# Side-chain swaps in a minibinder against a YciI family protein

The target is a YciI family protein from Amycolatopsis.

Target sequence: MFIVLIDYTAPVEEVDYLLADHAKWLDRHFGAGEFLAAGRRAPHSGCVIVTRPMPQVKLEAVLAANPIVQRRLAQFRIIEFNATRTAPELRLVNEALVV

Starting binder: MDEEEYLEIFRRLAREAVRAVREFVRRAEEEEDPEEVERALREALDLFRYLREFAEFKYDYFFGRN

Structure prediction before any mutation:
């Protein structure tokens, strides 16, 4: 699994023009079953995304196509972890239960 | 993202997709558990699906305006 931290590096006014496109990008990857959760970080600092397991090269390409990242108005960090303890609702991503 | 950065990301995706196909073939030839062979196939297909989407993104962004 991955935790993705997106940090906005531009003033909120510049980022705001892209939020509709950012939401469409989120919807596409939620619809594809790639993202599990997303939310805003502290006011105007960015967002956090929790993803299913995937090749990290794919995740990097997905993030590079993000409209805010693509325009160099944000940067991202990727934290990989193995979810060996999960709430019942998240059993499908529990590494201790899968195979 | 400029065209050079895009092409580098595209090449990395393509190499990963080829690696996934090779892993699928290897597992099938070694007669591994059918579920593991099918999982390897699904991974390869998903990478090619996204590779196509990433190519279509570039086409619309850089060329679809001409």

Every structure here is computed, and every gain, loss or lack of change is a prediction rather than a measurement.

## E16N

The modelled interface deteriorates sharply. Binder E16, on helix 1, lies against target P55 and V57, whereas the asparagine mutant cannot be placed reliably. Glutamate's longer carbon stem may cover these nonpolar residues better, and its charge may also matter.

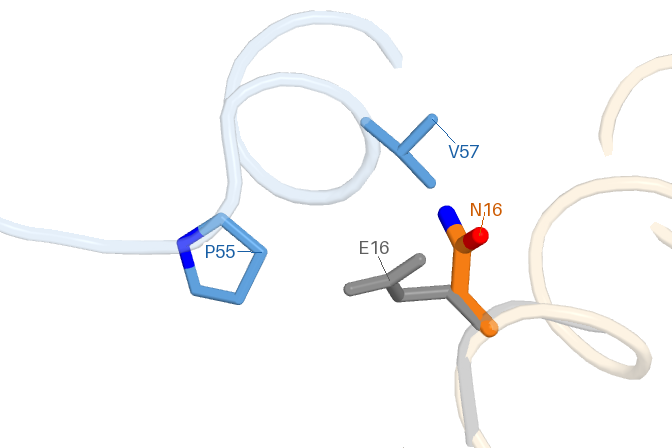
E16N beside target P55 and V57, with the mutant laid onto the earlier pose, the old side chain gray, the new one orange and target residues blue. The close-ups each come from a single predicted structure, whose polar contacts are dashed; the text follows the consensus of the predictions, so the two can differ.

## Y50F and F54Y

Computed binding goes down steeply, leaving no trustworthy pose. On helix 2, Y50 originally touches target H29, K58, A61 and V62, while F54 grazes A61 and A65. A new hydroxyl facing those alanines could be costly, but the swaps are not tested separately.

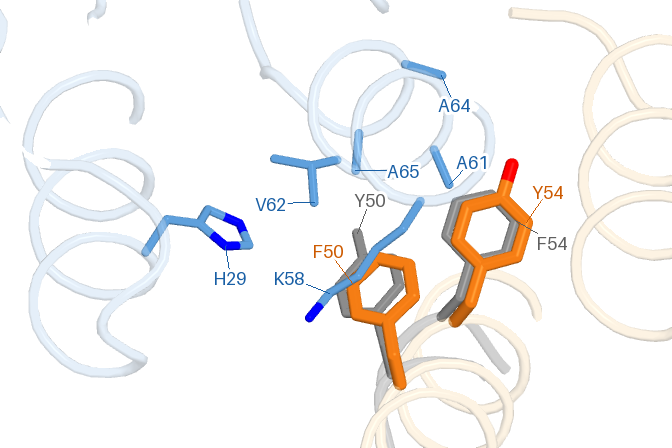
Y50F and F54Y with target H29, K58, A61, V62, A64 and A65.

## I9V and L13M

The modelled interaction gets much weaker, and the binder's placement becomes uncertain. In the starting helix 1, I9 rests on target A61, and L13 on K58 and A61. Both replacements are hydrophobic, so shape probably matters here too.

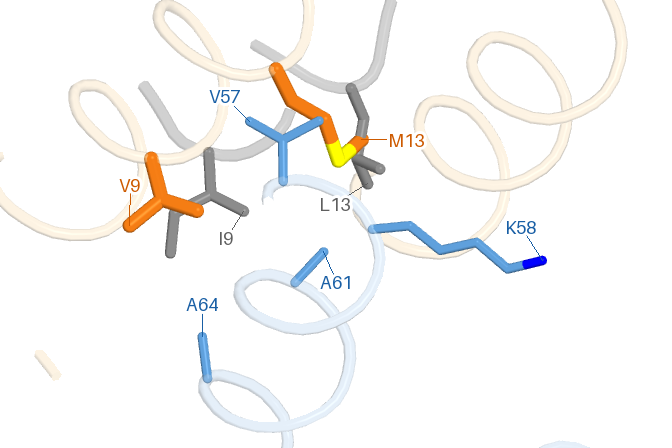
I9V and L13M with target V57, K58, A61 and A64.

## Y50V and K58V

The modelled interface improves, and this mutant becomes the working design. V50 keeps contact with target K58 but gives up H29, A61 and V62. Binder position 58 makes no lasting contact with either side chain.

Elsewhere, binder M1 settles against target A64 and F76, and its backbone hydrogen bond moves from Q70 to R72. Binder E5 loses its salt bridge to R72, and L13 leaves target K58. Removing the bulky ring may let the binder reseat, though neither swap is isolated.

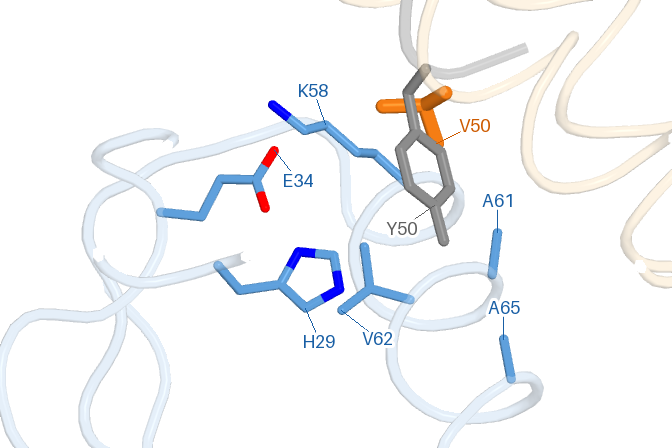
Y50V with target H29, E34, K58, A61, V62 and A65.

## I9R and E43D

Computed binding drops far below the working design's, with no dependable pose. Binder I9 sits against target E60 and A61, while E43 only brushes P55. Arginine could in principle pair with E60, but it may fit poorly over the small, nonpolar A61.

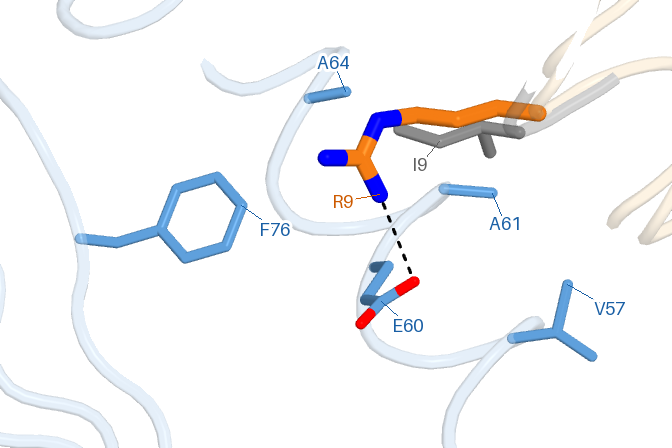
I9R with target V57, E60, A61, A64 and F76.

## I9Y and L47V

The modelled interface deteriorates badly, and the pose is again unresolved. Tyrosine may crowd the spot where I9 meets target E60 and A61. On helix 2, valine may be too short to replace L47 against target K58.

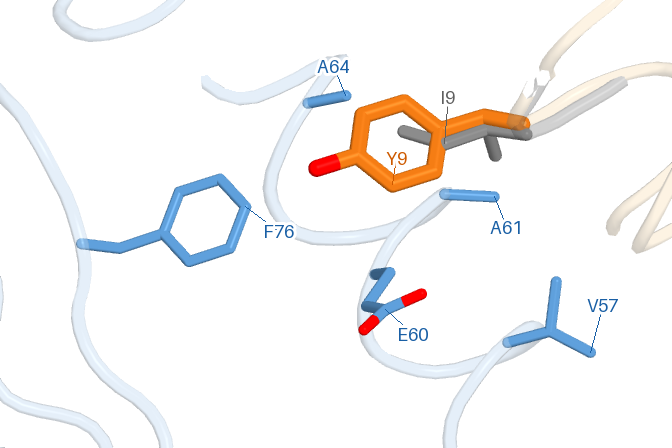
I9Y with target V57, E60, A61, A64 and F76.

## F57V and D60R

The modelled interaction gets stronger, so both swaps enter the working design. Binder V57 touches target A65 and Q70, as phenylalanine did, and position 60 stays out of steady contact.

The gains appear elsewhere: binder M1 reaches target V69, F54 meets A64, and Y6 hydrogen-bonds to the A64 backbone. A smaller residue at 57 may allow a closer approach, although D60R could also contribute.

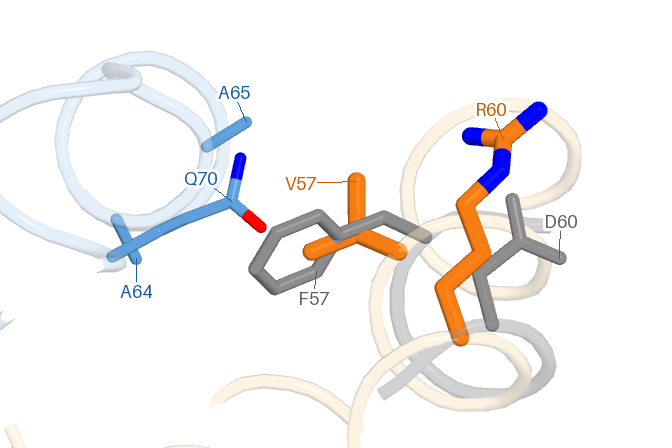
F57V and D60R with target A64, A65 and Q70.

## Y6R

Computed binding goes down. Binder Y6, on helix 1, lies against target A64 and hydrogen-bonds to its backbone. Arginine loses this arrangement and brings a positive charge near target R72, which probably adds repulsion. Binder L13 regains target K58, but M1 leaves V69.

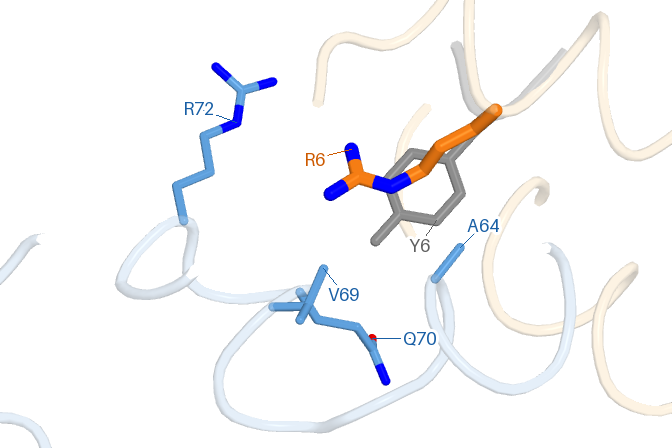
Y6R with target A64, V69, Q70 and R72.

## I9L and R12I

The modelled interaction becomes far weaker. L9 still meets target E60 and A61, and I12 still meets V57, but the salt bridge from binder R12 to E60 disappears. Binder Y6 also loses its hydrogen bond, and M1 leaves V69 and F76, while V50 gains V62. The missing charge pair is a plausible cause, as is the altered branching at 9.

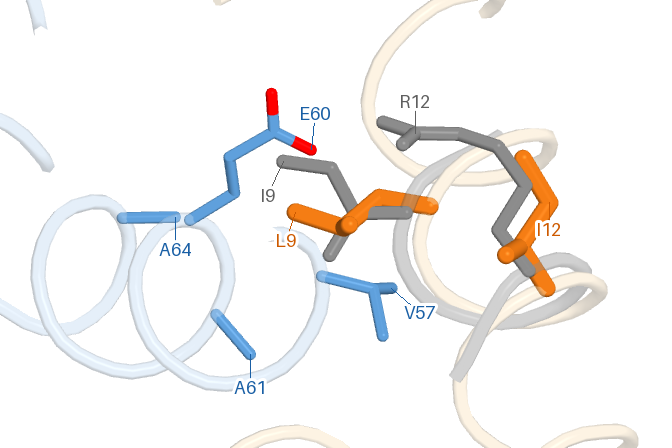
I9L and R12I with target V57, E60, A61 and A64.

## Y61Q

The modelled interface improves, and the swap joins the working design. Near the end of helix 2, tyrosine's hydrogen bond to target R72 gives way to one from glutamine to the Q70 backbone. A slimmer, neutral polar side chain seems to suit this edge, even though binder M1 loses V69.

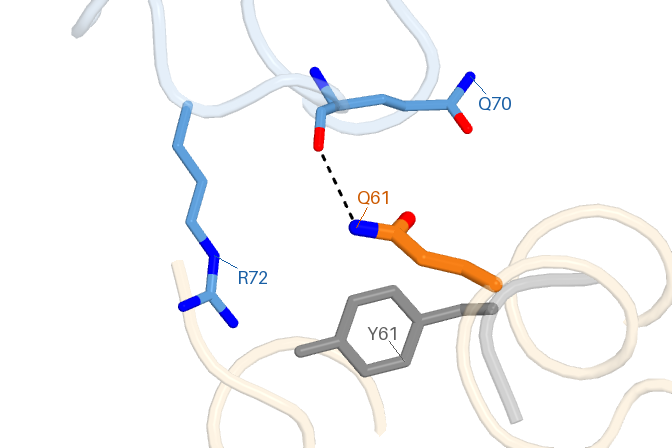
Y61Q with target Q70 and R72.

## D46E and F54M

Computed binding falls heavily. Like aspartate, binder E46 forms a salt bridge with target K58 and sits near the similarly charged E34. M54 keeps target A61 but loses A64.

Binder Y6 loses its hydrogen bond, binder V57 leaves A65, and M1 shifts its backbone bond from R72 to V69. Since position 46 keeps its contacts, losing the flat ring at 54 is the likelier cause.

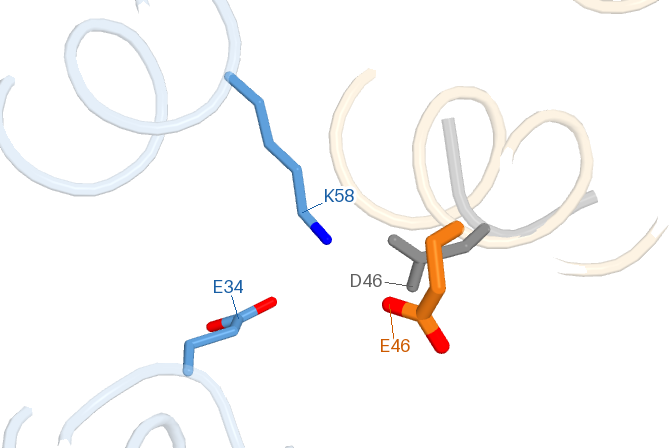
D46E with target E34 and K58.

## R27A and D33S

The modelled interaction is essentially unchanged, and the working design stays. Binder position 27, on helix 1, and position 33, in a loop, do not engage the target before or after.

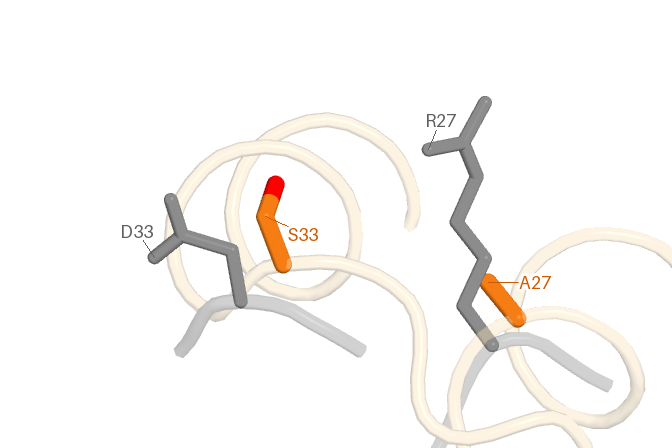
R27A and D33S, with no target residue near enough to draw.

## E3A and A14G

Computed binding holds about level, so neither swap is kept. Both original helix 1 residues lack steady target contact, and the new A3 only skims target R72. Binder Q61 switches its hydrogen bond from the Q70 backbone to R72, suggesting that either partner can serve.

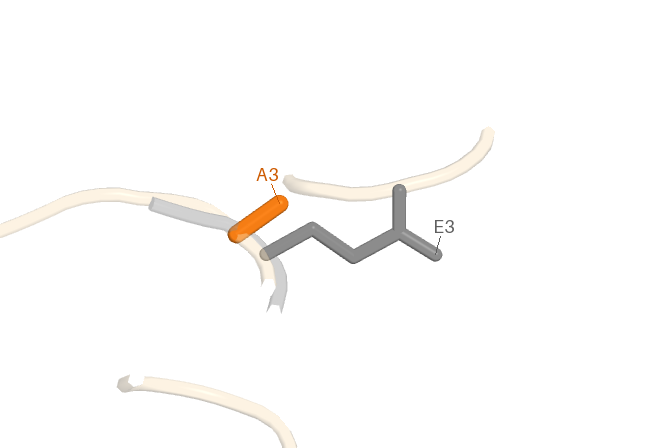
E3A, with no target residue near enough to draw.

## E56Q

The modelled interface stays much the same, and the swap is not adopted. Binder position 56, on helix 2, has no regular partner on the target, so its charge seems unimportant.

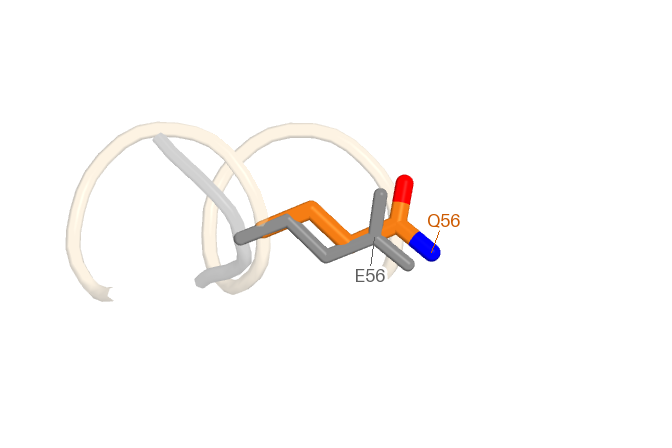
E56Q, with no target residue near enough to draw.

## Y6N and L13N

The modelled interaction weakens drastically, and no reliable pose emerges. The swaps remove Y6 from target A64 and L13 from target V57. Short, polar asparagines are probably poor covers for these nonpolar side chains.

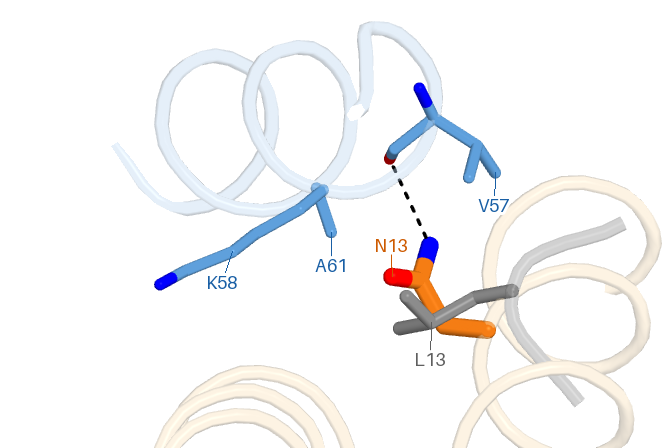
L13N with target V57, K58 and A61.

## E16P and Q61R

Computed binding goes down by a wide margin. Binder P16 loses target P55 and only grazes V57, and proline may distort helix 1. R61 keeps the hydrogen bond to the Q70 backbone but puts positive charge beside target R72. Binder L47 also leaves target K58. Either swap could be responsible.

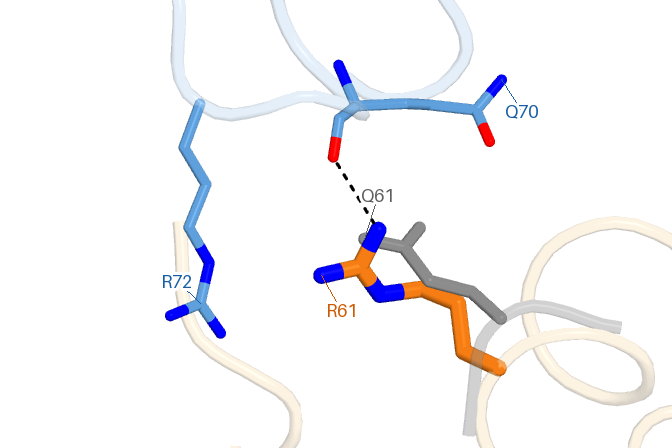
Q61R with target Q70 and R72.

## M1F and F54L

The modelled interface deteriorates greatly. Binder F1 reproduces methionine's contacts with target A64, F76 and the hydrogen bond to R72, but L54 hardly reaches A61 and A64. Binder I9 loses E60 and Q61 loses its Q70 bond, while V50 gains V62. This again points toward position 54, without clearing M1F.

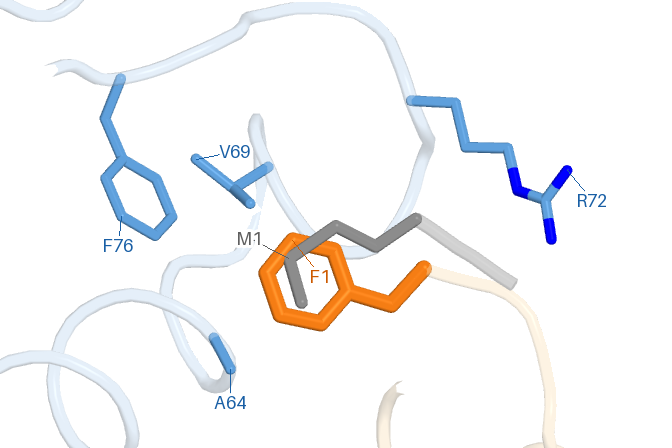
M1F with target A64, V69, R72 and F76.

## Y6H and E16Y

The modelled interaction is much weaker. Binder H6 only brushes target A64 and lacks tyrosine's hydrogen bond, and Q61 loses its bond to Q70. Y16 still covers target P55 and V57, so the contacts implicate the shorter side chain at 6, though losing the charge at 16 may count too.

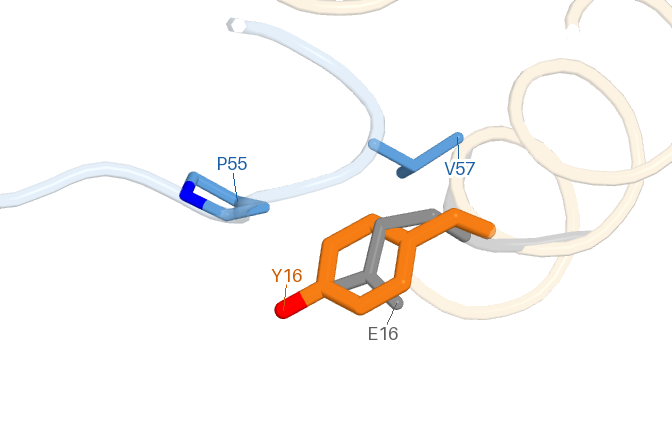
E16Y with target P55 and V57.

## Y6M and L47Y

Computed binding goes down sharply. Binder M6 makes no lasting target contact, and Y47 lies against P55 instead of target K58. Binder E16 loses P55 and V57, perhaps displaced by the new ring, and I9 loses E60.

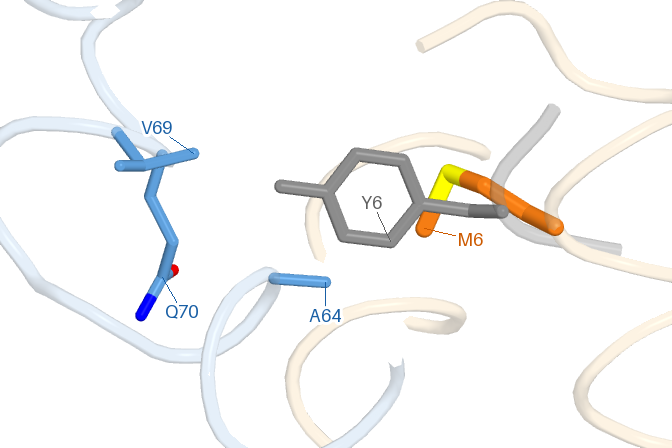
Y6M with target A64, V69 and Q70.

## What this target favors

The best design carries Y50V, F57V, K58V, D60R and Y61Q. Its modelled interaction is far stronger than the starting binder's, and its pose is predicted with confidence.

Final sequence: MDEEEYLEIFRRLAREAVRAVREFVRRAEEEEDPEEVERALREALDLFRVLREFAEVVYRQFFGRN

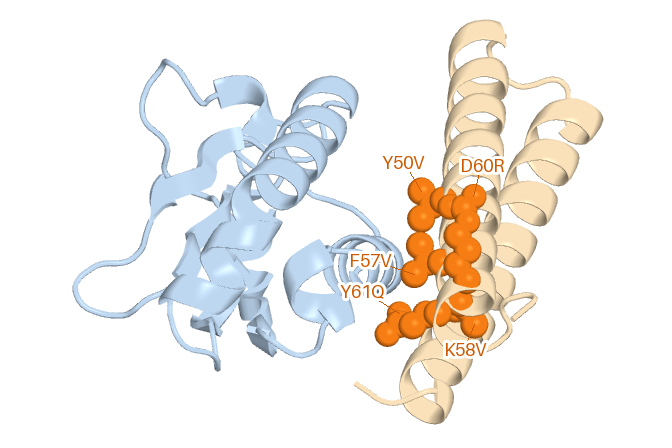
The final complex, with the target pale blue, the binder pale orange and the side chains that differ from the start as orange spheres.

The predictions favor close-fitting hydrophobic side chains along the target's V57 to A65 stretch. These are binder I9 at E60 and A61, L13 at V57, L47 at K58, and F54 at A61 and A64. Valine is favored at binder positions 50 and 57, where the start has aromatic rings. Evidence for all these positions comes from paired swaps, so individual preferences remain inferences.

Single swaps support tyrosine at 6, which bonds to the target's A64 backbone, glutamate at 16 beside P55 and V57, and neutral glutamine at 61 near Q70 and R72. Binder M1 covers target A64 and F76. Salt bridges join binder R12, D46 and R49 to target E60, K58 and E34 respectively, although none is tested alone.

The predictions argue against positive charge near target R72, asparagine at binder positions 6, 13 or 16, proline at 16, and replacing I9 or F54 even with similar residues. The swaps tried at 3, 14, 27, 33 and 56 make little computed difference.